# Shaping a minibinder for a DUF433 domain-containing protein

How do you grip a surface that mixes flat aromatic rings, oily side chains, charges and exposed backbone? Nonpolar groups gain from being covered, while polar groups need a new partner for the water they give up. That is the problem posed by our target, a DUF433 domain-containing protein from the Terrabacteria group.

The target sequence, possibly one domain of the protein, is: MPRSVPVSVRLKAETYRLARELARRTSRPLSAIVSELAEEAFRMRRHPGIAFAGPPGDRRARVEGTGLDVWEVIAVYRACREDIDRTRRVLEHVTPRQIEAALRYCRAYPEEIDALVAENERSREEWERLYPHLAPLSG

We start from this 68-residue minibinder: MELEELPLPFKSIVQIQNFLLLLFGNDAEIKIKYKEDGSFKITVTDPERGKIVVFIYEDGKLYLEETT

Predicted starting complex, target first:
Amino acid sequence: MPRSVPVSVRLKAETYRLARELARRTSRPLSAIVSELAEEAFRMRRHPGIAFAGPPGDRRARVEGTGLDVWEVIAVYRACREDIDRTRRVLEHVTPRQIEAALRYCRAYPEEIDALVAENERSREEWERLYPHLAPLSG
Amino acid sequence: MELEELPLPFKSIVQIQNFLLLLFGNDAEIKIKYKEDGSFKITVTDPERGKIVVFIYEDGKLYLEETT
Repeated sequence: MPRSVPVSVRLKAETYRLARELARRTSRPLSAIVSELAEEAFRMRRHPGIAFAGPPGDRRARVEGTGLDVWEVIAVYRACREDIDRTRRVLEHVTPRQIEAALRYCRAYPEEIDALVAENERSREEWERLYPHLAPLSG
Repeated sequence: MELEELPLPFKSIVQIQNFLLLLFGNDAEIKIKYKEDGSFKITVTDPERGKIVVFIYEDGKLYLEETT
């Protein structure tokens, strides 16, 4: 695995104060905060239509304007047999261009997206345990 | 089939989709639309019964809005 590369930077006073406050609030080193923000900024530049959202320490790539994280779009896309038109029938507000942006991001960061998809899976047994009275029995 | 507000919040729109497919069957048609107020409108078409059921998802909770 490539290791990180140390770099020295100068921050404007206000930028420093904001980063320091975020570091304190999240109990994370200042260097980790700056590194995370820089990574997100470069990813956004390379991936038009992708932004980052979520609380500190739990930032996720999001398809701008859709209310959906990239991994959510990818999960639906895979469930739709990897067909953009089928995906759009489920995600009514999402354009083909937005689905394509999510796909390109996923190709660039597949381990990140696959981990999120896997983390959010639930088995049939887990669903039945959580909602036993709502199991789909024909009436 | 009627839904009540559930005590366990959903963690993502994908979990809601999977739950609704379990409830209405895998051949149900589910449409998800993000609204300007930050909520989602979720429309389920039950092809066997010819029913349309509409939910609102907001703040981790799913609400039944209407059926046909």

Every structure and every effect on binding here comes from computation, with nothing measured at the bench.

At the outset, the binder's first helix lies against the target's W71, E72 and W127, and its first strand pairs with the backbone at the target's V90 and E92. We compare each mutant with the current lead, beginning with this design. Swaps are always in the binder.

## Y34->T

Y34->T is expected to hurt. On the binder's first strand, the tyrosine covers the target's G65, T66, G67 and H93, with a backbone hydrogen bond to H93. Threonine only rests against H93, and the binder's I13 also loses touch with the target's E72. The shorter side chain probably cannot span this patch, so we keep tyrosine.

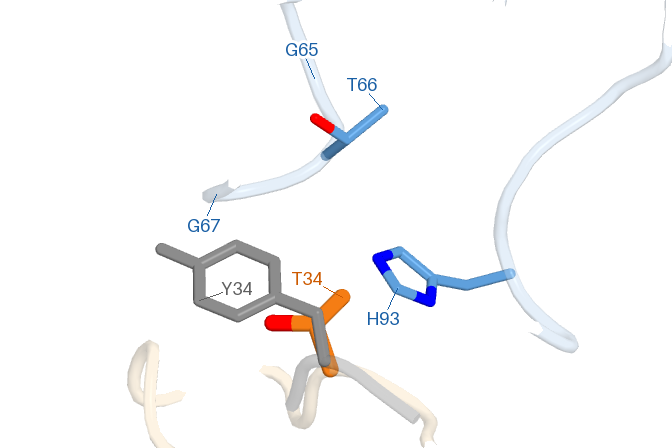
Y34->T beside the target's G65, T66, G67 and H93, with the old side chain gray, the new one orange and target residues blue. Throughout, dashed lines are the polar contacts of just the one model drawn; the text counts only contacts that most of the models share.

## K11->A

K11->A is predicted to be harmless. This loop position only grazes the target's N120 with either residue, suggesting that the lysine's length and charge do little here. The current lead stands.

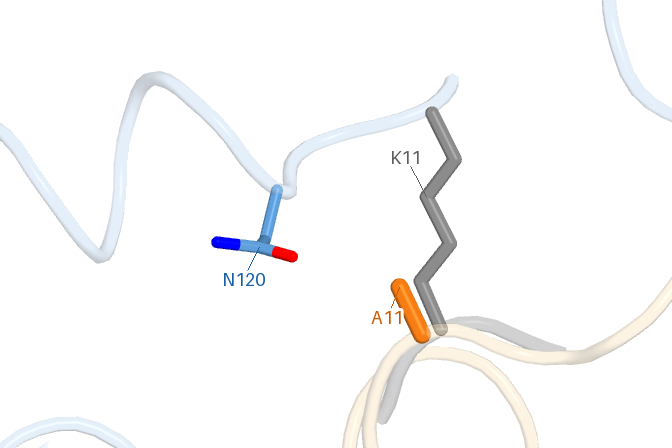
K11->A near the target's N120.

## L22->W

With L22->W, we get a better predicted binder. From the first helix, leucine reaches just the target's W127. Tryptophan keeps that contact, spreads across R124, E128, L134, A135 and S138, and makes a backbone hydrogen bond with the target's G139. Its broad ring seems to suit a surface that leucine leaves uncovered. This mutant becomes the current lead.

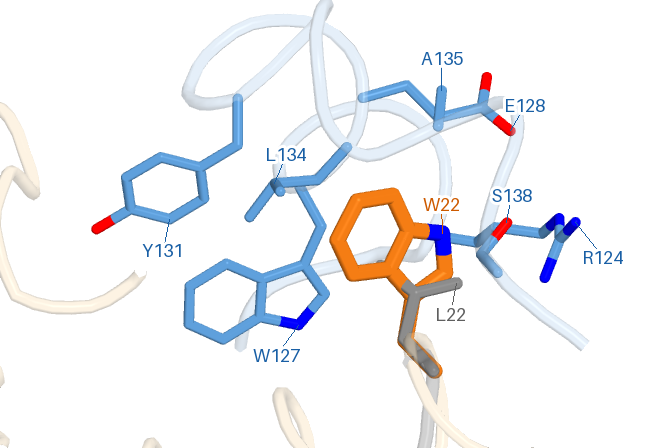
L22->W among target residues including R124, W127, E128 and L134.

## I13->H/Q15->V/W22->K/F40->T

Together, I13->H/Q15->V/W22->K/F40->T are expected to hurt badly, and the binder can no longer be placed reliably. In the current lead, I13 touches the target's L68 and E72, F40 covers G67 and L68, and W22 lies over the W127 patch, which Q15 merely brushes. Making those hydrophobic anchors polar is a plausible cause, but we cannot assign blame to any one swap. We keep none.

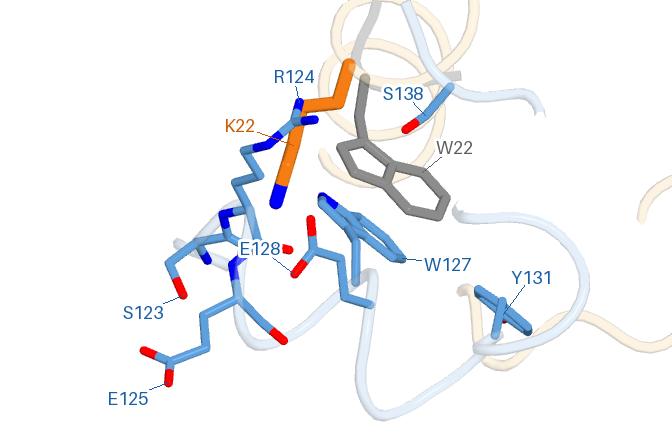
W22->K, laid onto the earlier design's pose, near target residues including R124, W127 and E128.

## S12->K/Q15->M/I32->Y/Y34->T

The mutant S12->K/Q15->M/I32->Y/Y34->T is a much poorer predicted binder. With no trustworthy model of the complex, we have only the old contacts to go on. The binder's S12 sits against the target's W71 and E72, and I32 against V90 and L91, so larger residues might crowd both places. Y34->T is already unfavorable alone, and Q15 has little contact to lose. The individual effects remain unresolved, and we set the group aside.

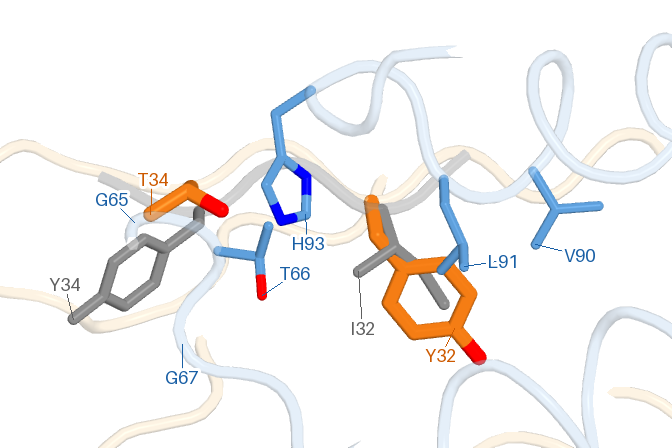
Y34->T and I32->Y, laid onto the earlier design's pose, by the target's G65, T66, G67, V90, L91 and H93.

## K31->Y

K31->Y is predicted to be harmful. On the first strand, lysine lies against the target's E92. Tyrosine keeps that contact and adds R89, while the binder's L8 loses a backbone hydrogen bond to the target's Y131. Touching more of the target is no guarantee: a positive charge beside the glutamate may be worth more than the ring. Lysine stays.

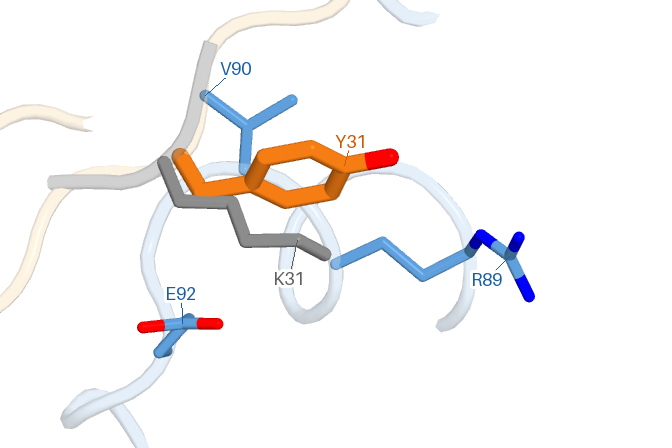
K31->Y beside the target's R89, V90 and E92.

## I13->V/F24->L/G25->R/K31->R

We next try I13->V/F24->L/G25->R/K31->R, which is expected to hurt severely and leaves the binding arrangement uncertain. Valine shortens the side chain that meets the target's L68 and E72, while position 31 keeps its charge. The binder's F24 and G25 only skim the target's G139, but glycine just after a helix often allows a turn that other residues resist. The old contacts identify no culprit, and the current lead is unchanged.

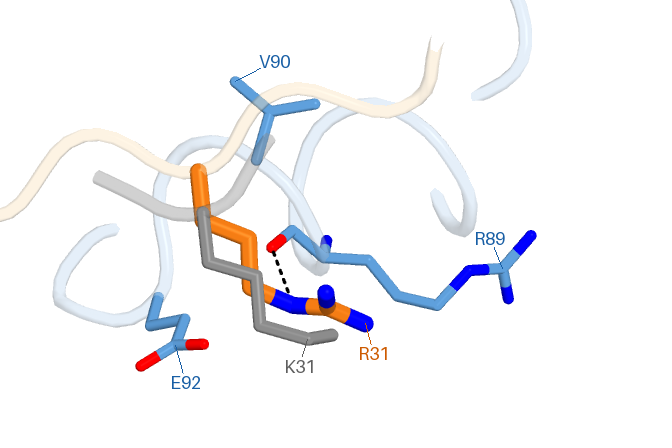
K31->R with the target's R89, V90 and E92.

## Y34->D

Y34->D gives a poorer predicted binder. Aspartate retains the target's T66 and H93, including the backbone hydrogen bond, but gives up G65 and G67. A new hydrogen bond from the binder's N18 to the target's W127 does not make up the difference. As with threonine, insufficient reach is a likely explanation, and we pass on the swap.

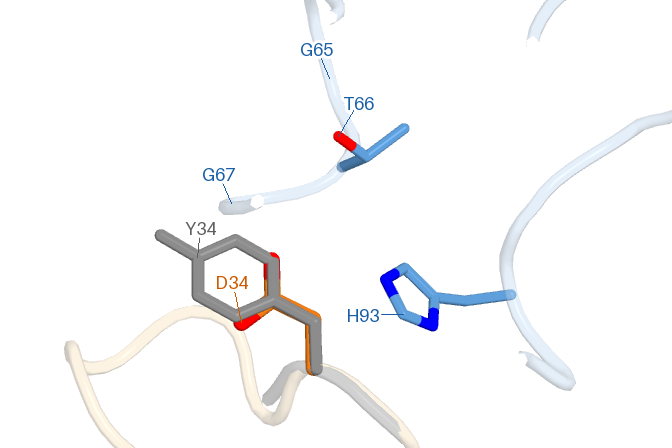
Y34->D against the target's G65, T66, G67 and H93.

## I32->V

Trimming the first strand with I32->V is predicted to be harmless. Valine stops leaning on the target's V90 but still touches L91, and the backbone hydrogen bonds with V90, E92 and H93 all survive. The strand pairing probably matters more than the missing carbon. With nothing gained, we retain isoleucine.

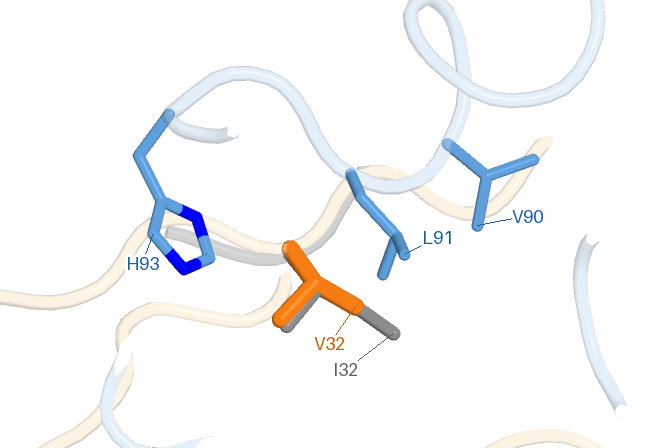
I32->V next to the target's V90, L91 and H93.

## L8->H

L8->H is expected neither to help nor to hurt. This loop residue keeps its backbone hydrogen bond to the target's Y131, and histidine adds contact with L130 and Y131. The binder's N18 also bonds to the target's W127. These additions bring no clear predicted benefit, so leucine remains.

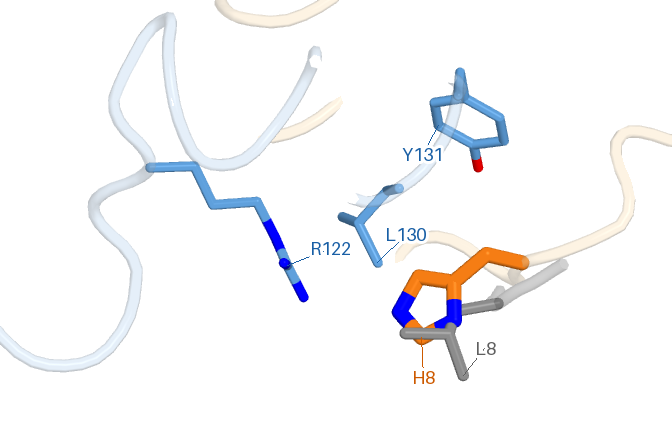
L8->H near the target's R122, L130 and Y131.

## P9->K

P9->K, in the same loop, is predicted to be helpful. Proline has no consistent partner, and lysine only brushes the target's Y131. Elsewhere, the binder's N18 gains contact and a hydrogen bond with the target's W127, while the binder's P7 and L8 lose interactions with Y131.

Removing proline may let the loop settle differently, but the contacts do not explain the gain: the same N18 bond appears in mutants that bring no improvement. We carry K9 forward.

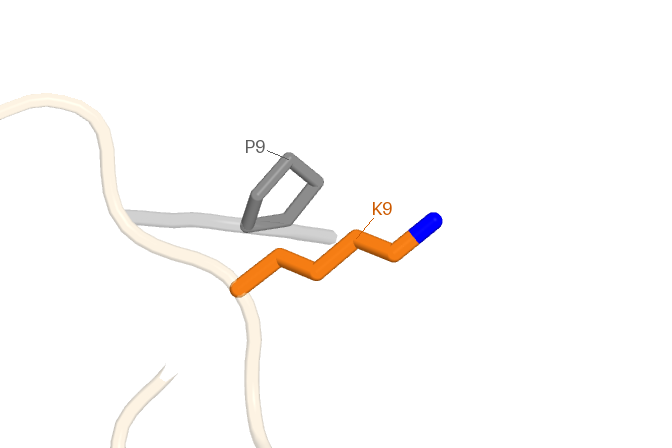
P9->K, with no target residue close enough to be drawn.

## K31->R

On its own, K31->R is predicted to be harmless. Arginine lies against the target's E92 as lysine does, consistent with either positive side chain serving here. The binder's L23 loses contact with the target's L134, at no evident cost. We stay with the current lead.

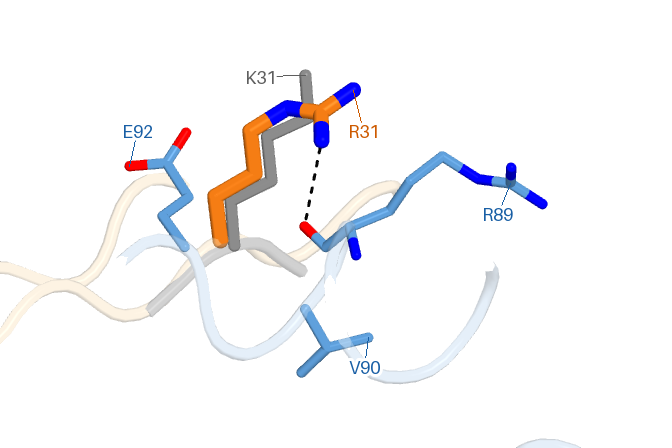
K31->R alongside the target's R89, V90 and E92.

## L23->Y

L23->Y is expected to help. Near the end of the first helix, leucine touches the target's L134. Tyrosine instead lies along A135, P136 and L137, with a backbone hydrogen bond to L137. Aromatic rings often sit well against proline, which may account for the gain.

Other contacts shift too. The binder's E5 reaches the target's L134 and K9 bonds through backbone to Y131, while N18 lets go of W127 and F19 of Y131. This mutant is now the current lead.

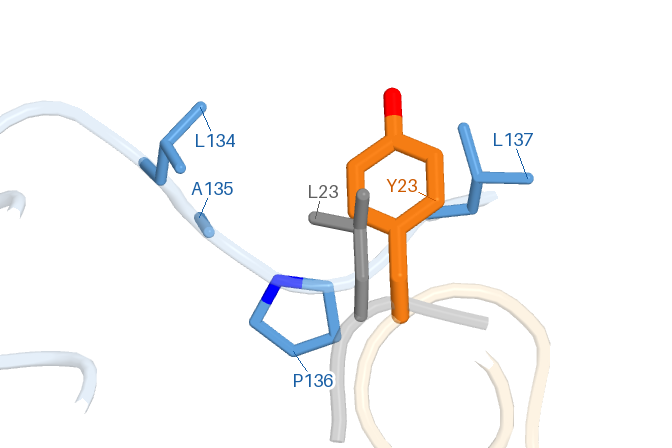
L23->Y along the target's L134, A135, P136 and L137.

## N18->Q

Lengthening a helix side chain with N18->Q leaves predicted binding about the same. Asparagine has no lasting contact in the current lead, whereas glutamine reaches the target's W127. The binder's F19 regains the target's Y131, and W22 gains E128 and a backbone bond to S138. However, W22 loses A135 and the binder's E5 loses L134. The exchanges may simply cancel, and we do not adopt the swap.

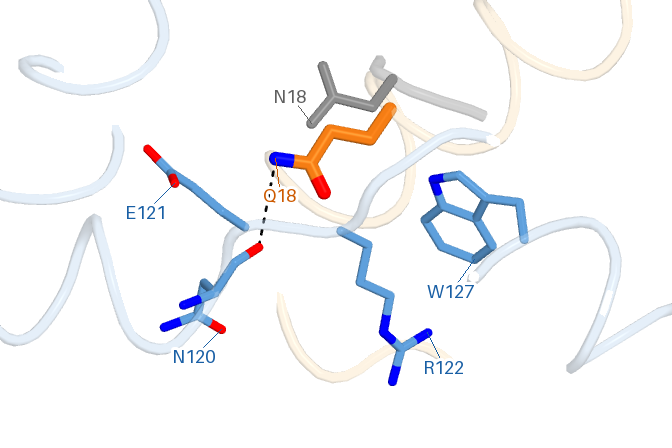
N18->Q near the target's N120, E121, R122 and W127.

## Q15->T/N18->Q/K31->R/Y34->R

Combining Q15->T/N18->Q/K31->R/Y34->R yields a better predicted binder. On the helix, T15 settles against the target's R122 and W127, where glutamine only skirted N120 and W127. Q18 touches W127 and hydrogen-bonds to the backbone of R122.

On the strand, R31 trades lysine's hydrogen bond to the backbone of the target's R89 for a salt bridge with E92. R34 gives up G65 but holds T66, G67 and H93, which fits the idea that this position needs length. Nearby, the binder's S12 gains a hydrogen bond to the target's E72, while W22 and Y23 both lose the target's A135.

N18->Q and K31->R are each neutral alone, and the other swaps are never isolated, so the credit belongs to the set. All four enter the current lead.

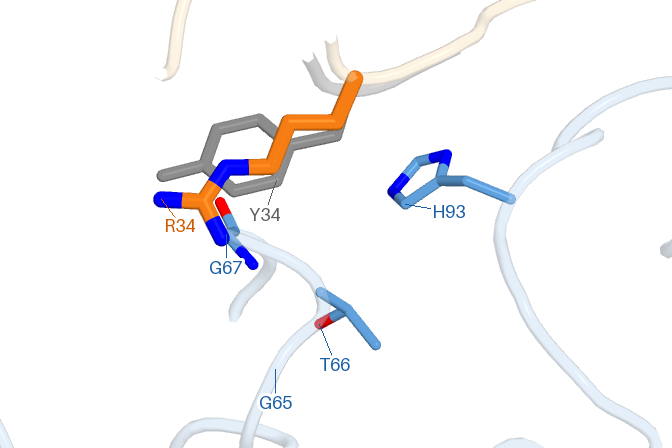
Y34->R beside the target's G65, T66, G67 and H93.

## S12->V

S12->V is predicted to be very harmful. Just before the first helix, serine rests on the target's W71 and hydrogen-bonds to E72. Valine touches both but has no hydroxyl to offer the glutamate.

The helix contacts also rearrange. The binder's V14 gains a backbone bond to the target's E72, and T15 and Q18 bond to N120. Meanwhile V14 loses A75, Q18 loses its bond to R122, and F19 loses Y131. A branched, nonpolar residue may both deprive E72 of a partner and displace the helix. We keep serine.

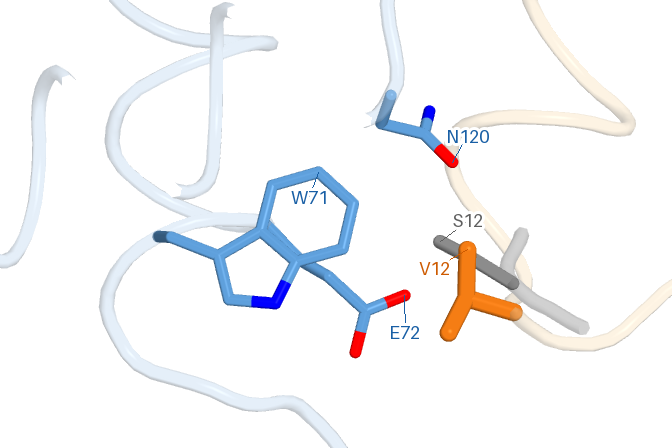
S12->V with the target's W71, E72 and N120.

## The resulting design

The best design carries P9->K/Q15->T/N18->Q/L22->W/L23->Y/K31->R/Y34->R. It is a far better predicted binder than the start, and its interface is modelled with confidence.

Its sequence is: MELEELPLKFKSIVTIQQFLLWYFGNDAEIRIKRKEDGSFKITVTDPERGKIVVFIYEDGKLYLEETT

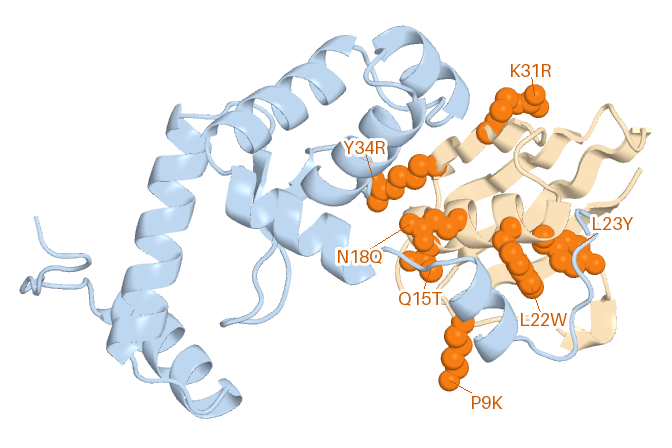
The final complex, with the target pale blue, the binder pale orange and side chains that differ from the start as orange spheres.

## What this target wants

The predictions favor large aromatics on the binder's first helix: tryptophan at 22 over the target's R124, W127, E128 and L134, and tyrosine at 23 along P136 and L137. The binder's F10, T15, Q18 and F19 also gather around the target's W127, though their separate contributions are uncertain.

At the start of that helix, the predictions favor a small polar serine at 12, facing the target's W71 and E72. The binder's I13, V14 and F40 provide hydrophobic cover around the target's L68, W71 and A75, although none is tested alone. In the preceding loop, lysine is preferred to proline at 9, while 8 and 11 tolerate the swaps tried.

On the first strand, the predictions favor a positive residue at 31 beside the target's E92, isoleucine or valine at 32 with the backbone pairing intact, and a long side chain at 34 reaching T66, G67 and H93.

They argue against valine at 12, tyrosine at 31, threonine or aspartate at 34, and making several hydrophobic anchors polar at once.